The target was the SSB domain of single-stranded DNA-binding protein from Chlamydia muridarum.

Target sequence: MLFGYLVGFLAADPEERMTSGGKRVVVLRLGVKSRVGSKDETVWCRCNIWNNRYDKMIPYLKKGSSVIVAGELSVESYMGRDGSPQASISVSVDTLKFNS

Starting antibody Fv, numbered sequentially along each chain: VH: EVQLVESGGGLVQPGGSLRLSCAASGFTLYNYDINWVRQAPGKGLEWVGEIAEPKLGGTTHYAESVKGRFTISRDDSKNSLYLQMNSLKTEDTAVYYCARDNFVTSGGREFLLGYDPWGQGTTVTVSS VL: DIVMTQTPLSLSVTPGQPASISCKSSQSLEVSPGLKQLNWVLQKPGQSPQRLIYEVSKRDSGVPDRFSGSGSGTDFTLKISRVEAEDVGVYYCMQVLSEVTFGQGTKLEIK

A model of the two together, with the target as the first chain:
């Protein structure tokens, strides 16, 4: 199990999906500041919330909200349009908190 | 051309197992939620289960009638998914379809627009 | 689960005449911000199902304008203004608000 603890900001308002099975998922697009060598970079993560534990919190999340996310990570590599290697990071959210 | 093609149907005895395949062409399966829907002989359509796209964790959900007996999995390298059916009952006799979800975003929510495409179906007969 | 009830279950129509199929849901299919989670699906003889109408009234690509859908809340209707021979098959209403469920189907035949 690859588990991570991320602190960052939302790039957009939360999005919601109701699946064919009647299951709700809330998706957060999270920007995480990360230092690589001597440079700061933003790592973009997709955070998936399948439980209802945070339903009362979600309406207060907006683009720019600062949050703490913990959960199981998955990482996918793919080729960008220009042929460069890219990475996609997803989080199955276990813990969500405001970072204020 | 966007297509889904099922295979692996056949005759099996009650208590037996069977694995169905669903192969996609003309689109990348990785980017979609996919469903299994079945139709018993002379009956209507019944949703069986779903697998969410990998970016959502590939989470699976099942109708109560098949929960614990059926398992959906995917193989993105083959642009395919599978339905593993165990402990089969005569009530599971049906044509099995795979079907792709379509969503639209409105107000920060994704709403299901139904299934397009549907596969051609594969027949499962559970009989002694 | 949301129960979908279709009437009639069988319909025999003279070519060129209209047809009407009713679908009732056990609870409202309207969603804030006003999207209606009701589809119609057609299964022609010997074929797989195909989407016909989505969001109550929007025709899928390639669907003739003689097909129209209407309704709100729990009551929905599919109408065919002039039935043609290629319209034969079984019509299902389908709710997509929660765990997907279908009506029993309405078999349309030509007299």
């Amino acid at each position: 199990m690859l588990f991570g603890y991320l602190v960052g900001f939302l790039a957009a308002d939360p999005e919601e999906r109701m699946t064919s099975g009647g299951k709700r998922v809330v998706v957060l697009r999270l920007g995480v500041k990360s230092r690589v060598g001597s440079k700061d970079e933003t790592v973009w993560c997709r955070c998936n919330i399948w439980n209802n534990r945070y339903d009362k919190m979600i309406p207060y999340l907006k683009k720019g909200s600062s949050v703490i996310v913990a959960g199981e990570l998955s990482v996918e590599s793919y080729m960008g349009r220009d042929g460069s290697p890219q990475a996609s990071i997803s989080v199955s959210v276990d813990t969500l908190k405001f970072n204020s | 051309e966007v297509q889904l093609v099922e295979s692996g149907g056949g005759l099996v005895q009650p208590g037996g197992s069977l694995r169905l395949s669903c192969a996609a062409s003309g689109f990348t399966l990785y980017n979609y939620d996919i469903n299994w829907v079945r139709q018993a002989p002379g009956k209507g359509l019944e949703w069986v289960g779903e697998i969410a796209e990998p970016k959502l964790g590939g989470t699976t959900h099942y109708a109560e009638s098949v929960k614990g007996r059926f398992t959906i999995s995917r193989d993105d390298s083959k642009n395919s998914l599978y339905l593993q059916m165990n402990s089969l009952k005569t009530e599971d006799t049906a044509v099995y379809y795979c079907a792709r979800d379509n969503f639209v975003t409105s107000g920060g929510r994704e709403f299901l627009l139904g299934y397009d495409p549907w596969g051609q179906g594969t027949t499962v007969t559970v009989s002694s | 689960d949301i129960v979908m009830t279709q009437t009639p279950l069988s319909l025999s129509v003279t070519p060129g005449q209209p047809a009407s199929i009713s679908c009732k849901s056990s609870q409202s299919l309207e969603v804030s911000p006003g999207l209606k989670q009701l589809n119609w699906v057609l299964q022609k003889p010997g074929q797989s199902p195909q989407r016909l109408i989505y969001e109550v009234s929007k025709r899928d690509s390639g669907v003739p304008d003689r097909f129209s859908g209407s309704g709100s809340g729990t009551d929905f209707t599919l109408k065919i203004s002039r039935v043609e021979a290629e319209d034969v098959g079984v019509y299902y209403c389908m709710q997509v608000l929660s765990e997907v469920t279908f009506g029993q189907g309405t078999k349309l035949e030509i007299k």

All structures and outcomes here were computed predictions, and none was measured in a lab.

## Design 1

VH L56A, G108Y and R109F were strongly disfavored by the calculation. Originally, VH L56 lay against target R17 and V25, while VH G108 and R109 held target E16 through a backbone hydrogen bond and a salt bridge. The variant could not be placed reliably, so its contacts were uncertain. Shrinking the leucine and removing the positive charge were both plausible costs.

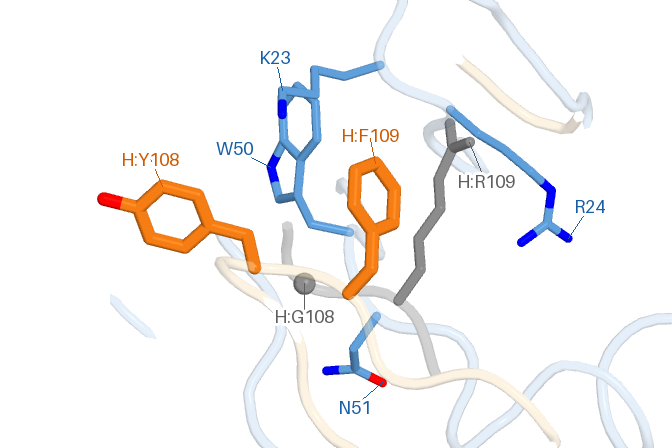
VH R109F and G108Y near target K23, R24, W50 and N51, with the old binder laid onto the new pose (old side chains gray, new ones orange, target blue). Here and below, any dashes link polar atoms that lie close in one sampled model; the text goes by what most predictions agree on, which may be fewer bonds.

## Design 2

With VH K55G and Y115F, the modelled interaction got much weaker. Glycine kept the backbone hydrogen bond to target N48 but gave up the lysine's packing against target R46. Phenylalanine still touched target S20 but had no hydroxyl to bond with it. VH A52 and L56 also lost contacts with target W50. New contacts elsewhere apparently did not compensate, though neither swap could be blamed alone.

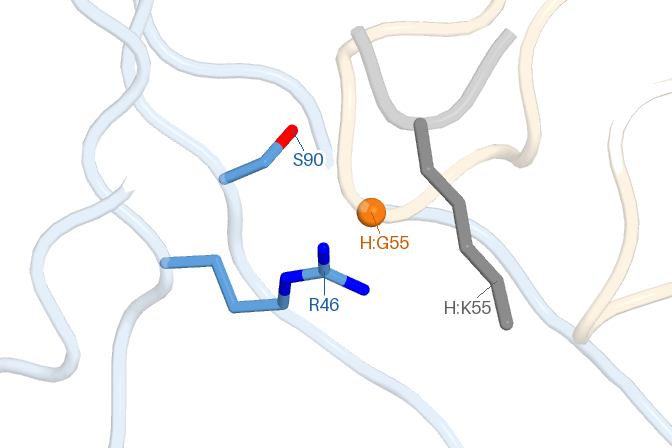
VH K55G beside target R46 and S90.

## Design 3

The calculation strongly disfavored VH K55Q, G108H and L112Q. The original residues had touched target R46 and N48, E16, and S20, respectively, so several parts of the site were altered together. No dependable pose emerged to show which mattered.

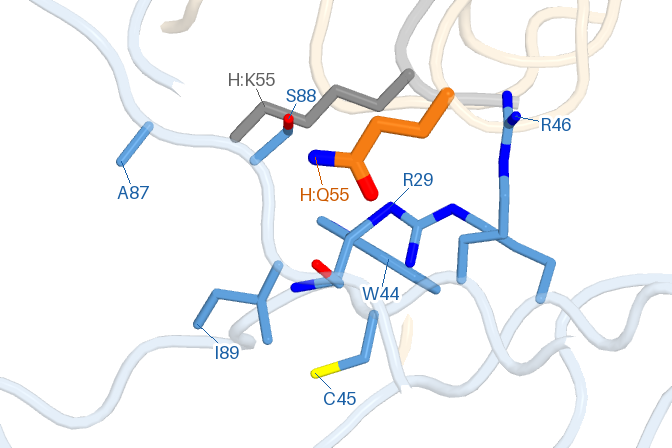
VH K55Q near target R29, W44, R46 and S88, with the old binder overlaid on the new pose.

## Design 4

VH F103Y and E110S, together with VL E99Q, made the modelled interaction stronger. VH Y103 still rested against target R17, and VL Q99 against target G21. VH S110 kept the backbone bond to target E16 and the packing with target R17, but lost the salt bridge to that arginine.

The contacts did not explain the gain. Possibly the glutamate was dispensable because VH D33 and E53 already paired with target R17. All three swaps were carried forward in the best design so far.

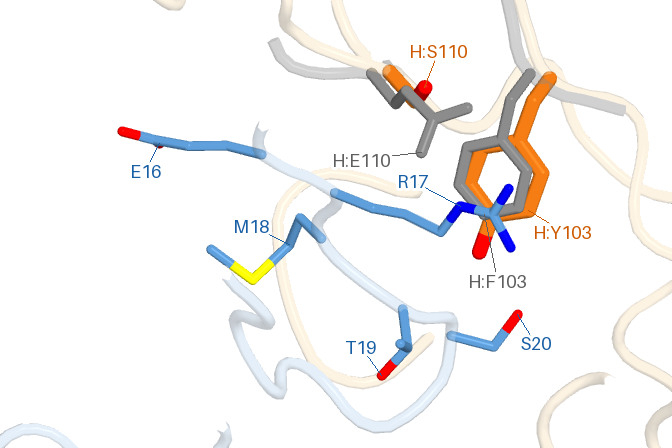
VH E110S and F103Y along target E16 to S20.

## Design 5

Adding VH L56Y and S110N weakened the modelled interaction. The tyrosine kept the leucine's contacts and also reached target V27, while the asparagine added hydrogen bonds to target E15 and R17. Meanwhile, the backbone bond from VH K55 moved from target N48 to R46. The larger ring may have shifted the loop, and extra contacts did not make a better design.

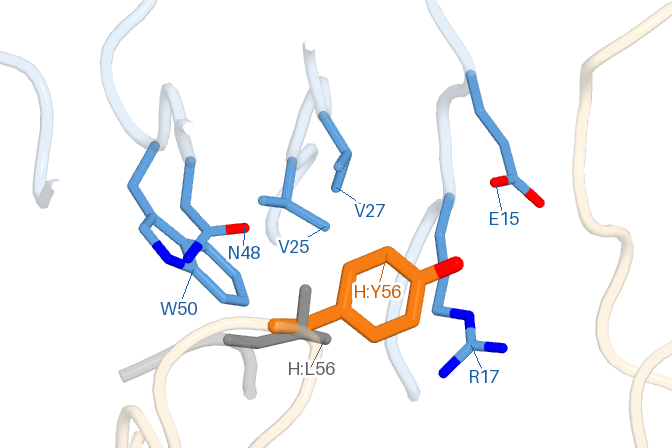
VH L56Y among target R17, V25, V27, N48 and W50.

## Design 6

VH G57S and G108H left the modelled interaction about the same. Where VH G57 had only grazed target N48, serine hydrogen-bonded to target N48 and S92. The histidine kept the backbone bond to target E16 and leaned against target D13. Loss of the backbone bond between VH L56 and target W50 may have offset these gains, and neither swap was kept.

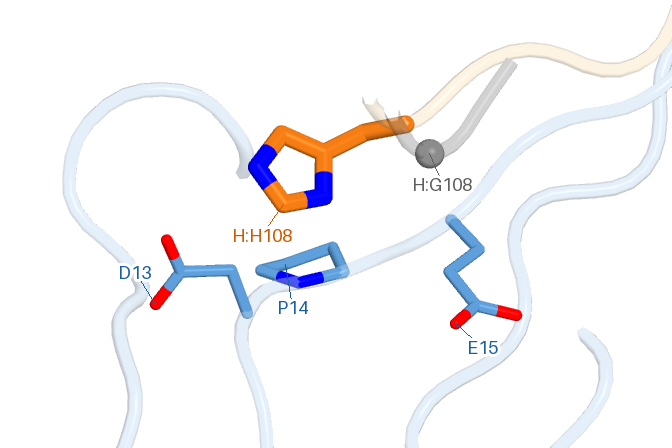
VH G108H next to target D13, P14 and E15.

## Design 7

The combination of VH E53D, K55G and G108N was disfavored by the calculation. The aspartate paired with target R46 as well as R17, and the other two positions retained their backbone bonds. However, the lysine's packing against target R46 disappeared, VH A52 left target W50, and VH L56 lost contacts with target R17 and W50. CDR-H2 may have sat less snugly as a result.

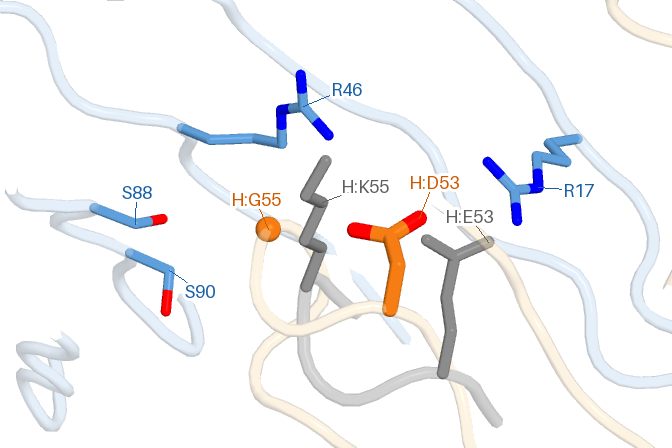
VH K55G and E53D with target R17, R46, S88 and S90.

## Design 8

After VH K55G, R109K and S110E, the modelled interaction was much weaker. Restoring VH E110 brought back its salt bridge to target R17, but VH K109 did not reproduce the arginine's bridge to target E16. Contacts from VH A52 and L56 to target W50 were lost again. Arginine's broad guanidinium group may suit target E16 better than lysine's amine, although that swap was not tested alone.

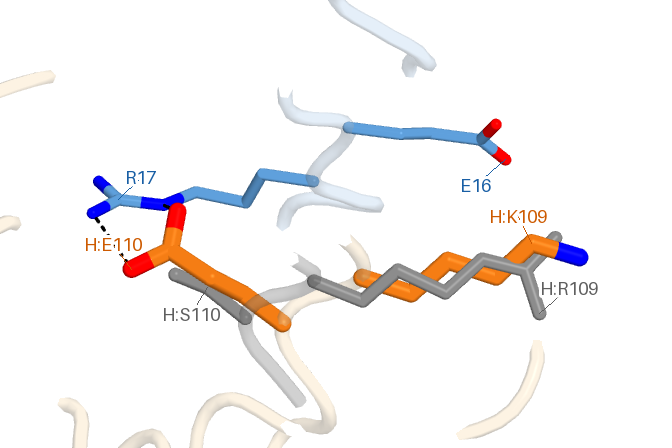
VH S110E and R109K beside target E16 and R17.

## Design 9

VH A52L, E53D and K55G were neither favored nor disfavored by the calculation. The leucine touched target T19 as well as W50, the aspartate kept the bridge to target R17, and the glycine kept the bond to target N48. VH L56 and T59 lost contacts with target W50. Since design 7 shared two of these swaps and fared worse, the larger side chain at VH 52 may have compensated, but the designs also differed at VH 108. The swaps were not retained.

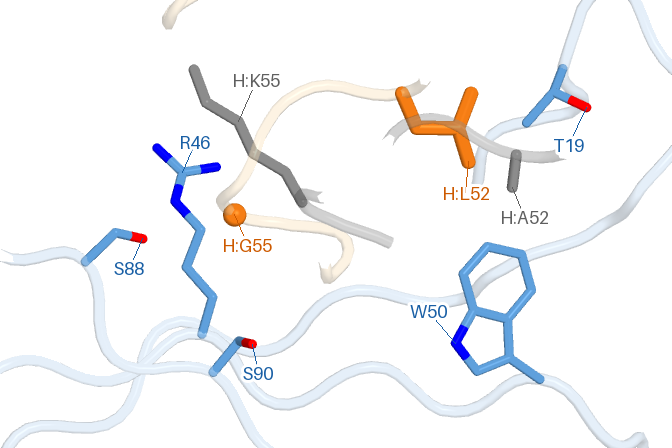
VH K55G and A52L with target T19, R46, W50, S88 and S90.

## Design 10

VH Y30G and T105S, plus VL Q99E, made little difference to the modelled interaction. VH Y30 had only brushed target E76, VH 105 had no stable contact before or after, and VL 99 touched target G21 as either amide or acid. These modest roles fitted the outcome, despite some rearranged CDR-H2 contacts. Design 4 remained the best design so far.

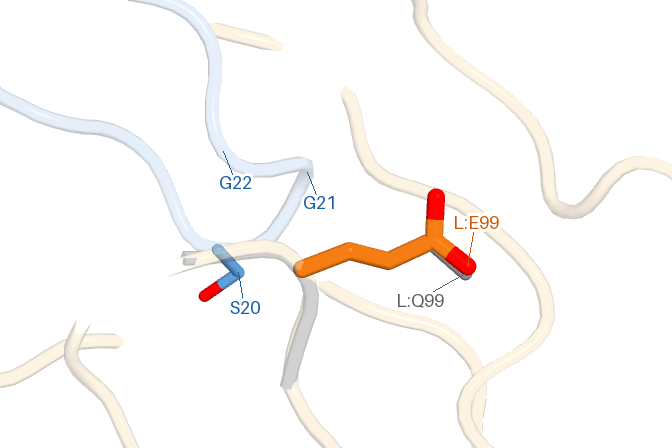
VL Q99E by target S20, G21 and G22, with the old binder superimposed on the new pose.

## Design 11

VH K55E with Y103W was heavily disfavored by the calculation. The glutamate gained a salt bridge to target R46 and hydrogen bonds to target S88 and S90, while the tryptophan stayed against target R17. VH A52 and L56 lost contacts with target W50, but that had also happened in design 10 without a penalty. The contacts therefore left this large drop unexplained.

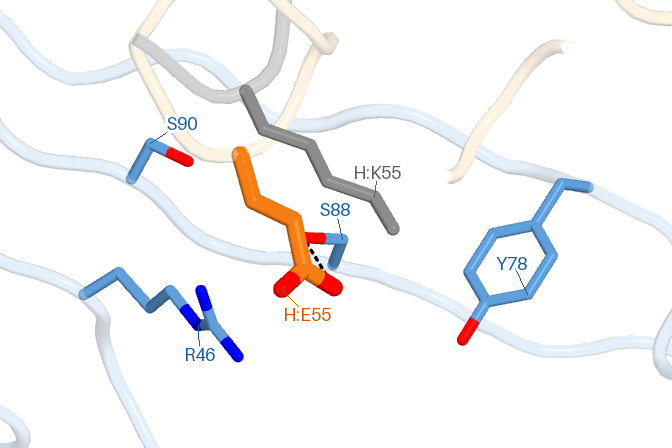
VH K55E among target R46, Y78, S88 and S90.

## Design 12

With VH T59V and S110Q, the modelled interaction got stronger. Valine lay against target W50 as threonine had, but with a methyl replacing the hydroxyl, plausibly a better match for the indole ring. Glutamine preserved the serine's contacts and added a hydrogen bond to target R17 without adding charge. Either swap could have helped, and both entered the best design so far.

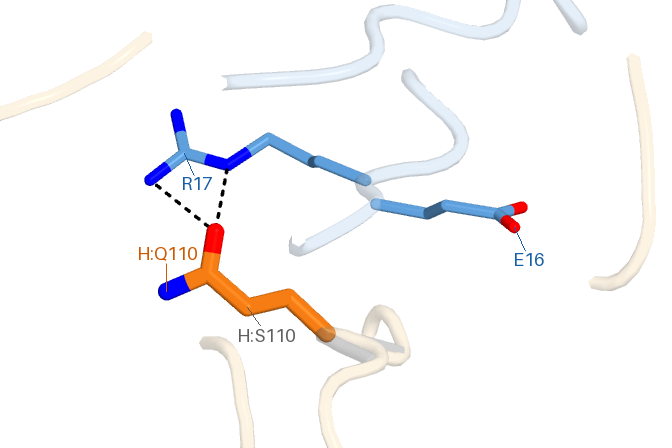
VH S110Q alongside target E16 and R17.

## Design 13

VH P54R, K55G and G108N were slightly favored by the calculation. Proline had scarcely reached target E76, whereas arginine packed against it and formed a salt bridge. VH G55 and N108 kept the backbone bonds to target N48 and E16, and VH E53 gained a bridge to target R46. The new pairing with target E76 was a plausible source of the small gain, though it was not isolated. All three swaps were kept.

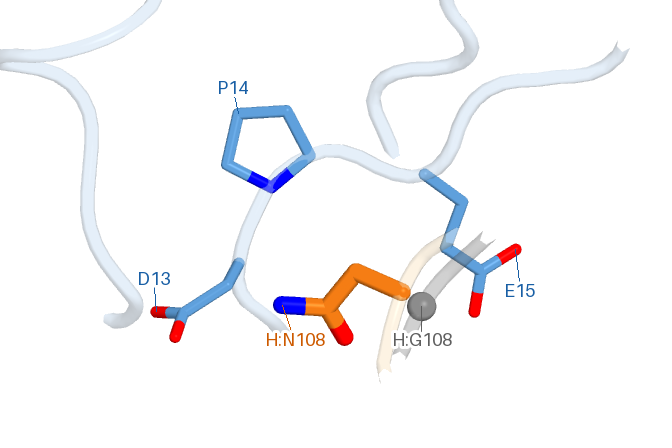
VH G108N near target D13, P14 and E15.

## Design 14

VH E50F and R109Y, with VL Q99T, made the modelled interaction far weaker. Phenylalanine covered target T19, S20 and G21 but could not supply the glutamate's hydrogen bonds to them. Tyrosine touched target E16 without a salt bridge, and VH R54 lost its bridge to target E76. New hydrogen bonds, including one from VL T99 to the target G21 backbone, apparently fell short of replacing these polar contacts.

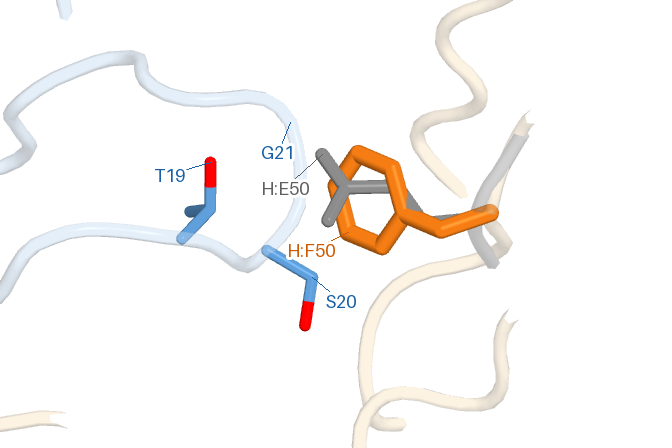
VH E50F at target T19, S20 and G21, with the old binder overlaid on the new pose.

## What the predictions favored

Design 13 was the best overall, with a modelled interaction far stronger than at the start and a confidently predicted interface. It carried VH P54R, K55G, T59V, F103Y, G108N and E110Q, plus VL E99Q.

Final sequence: VH: EVQLVESGGGLVQPGGSLRLSCAASGFTLYNYDINWVRQAPGKGLEWVGEIAERGLGGVTHYAESVKGRFTISRDDSKNSLYLQMNSLKTEDTAVYYCARDNYVTSGNRQFLLGYDPWGQGTTVTVSS VL: DIVMTQTPLSLSVTPGQPASISCKSSQSLEVSPGLKQLNWVLQKPGQSPQRLIYEVSKRDSGVPDRFSGSGSGTDFTLKISRVEAEDVGVYYCMQVLSQVTFGQGTKLEIK

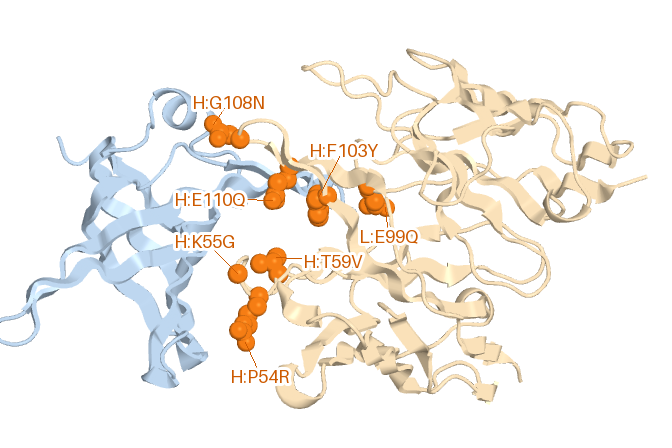
The final complex, with the target pale blue, the binder pale orange and side chains that differ from the start as orange spheres.

The predictions favored a polar socket for the target's T19 to G21 segment. VH N35, E50, D101 and Y115 and the VL V100 backbone supplied hydrogen bonds, with VH W47 and L112 packed alongside. Target R17 was best served by acids at VH 33 and 53, tyrosine at VH 103 and neutral glutamine at VH 110. Arginines at VH 109 and, more tentatively, VH 54 suited target E16 and E76. Around target W50, the preferred design used aliphatic side chains at VH 52, 56 and 59, beside VH H61. VH 55 and 108 bonded through their backbones, and the same swaps there fared differently in different combinations.

The calculation disfavored designs that removed hydrogen-bonding groups at VH 50 or 115, replaced VH R109, or made VH L56 much smaller or larger. Those swaps always came with others, so they were reasons for caution rather than separately established rules.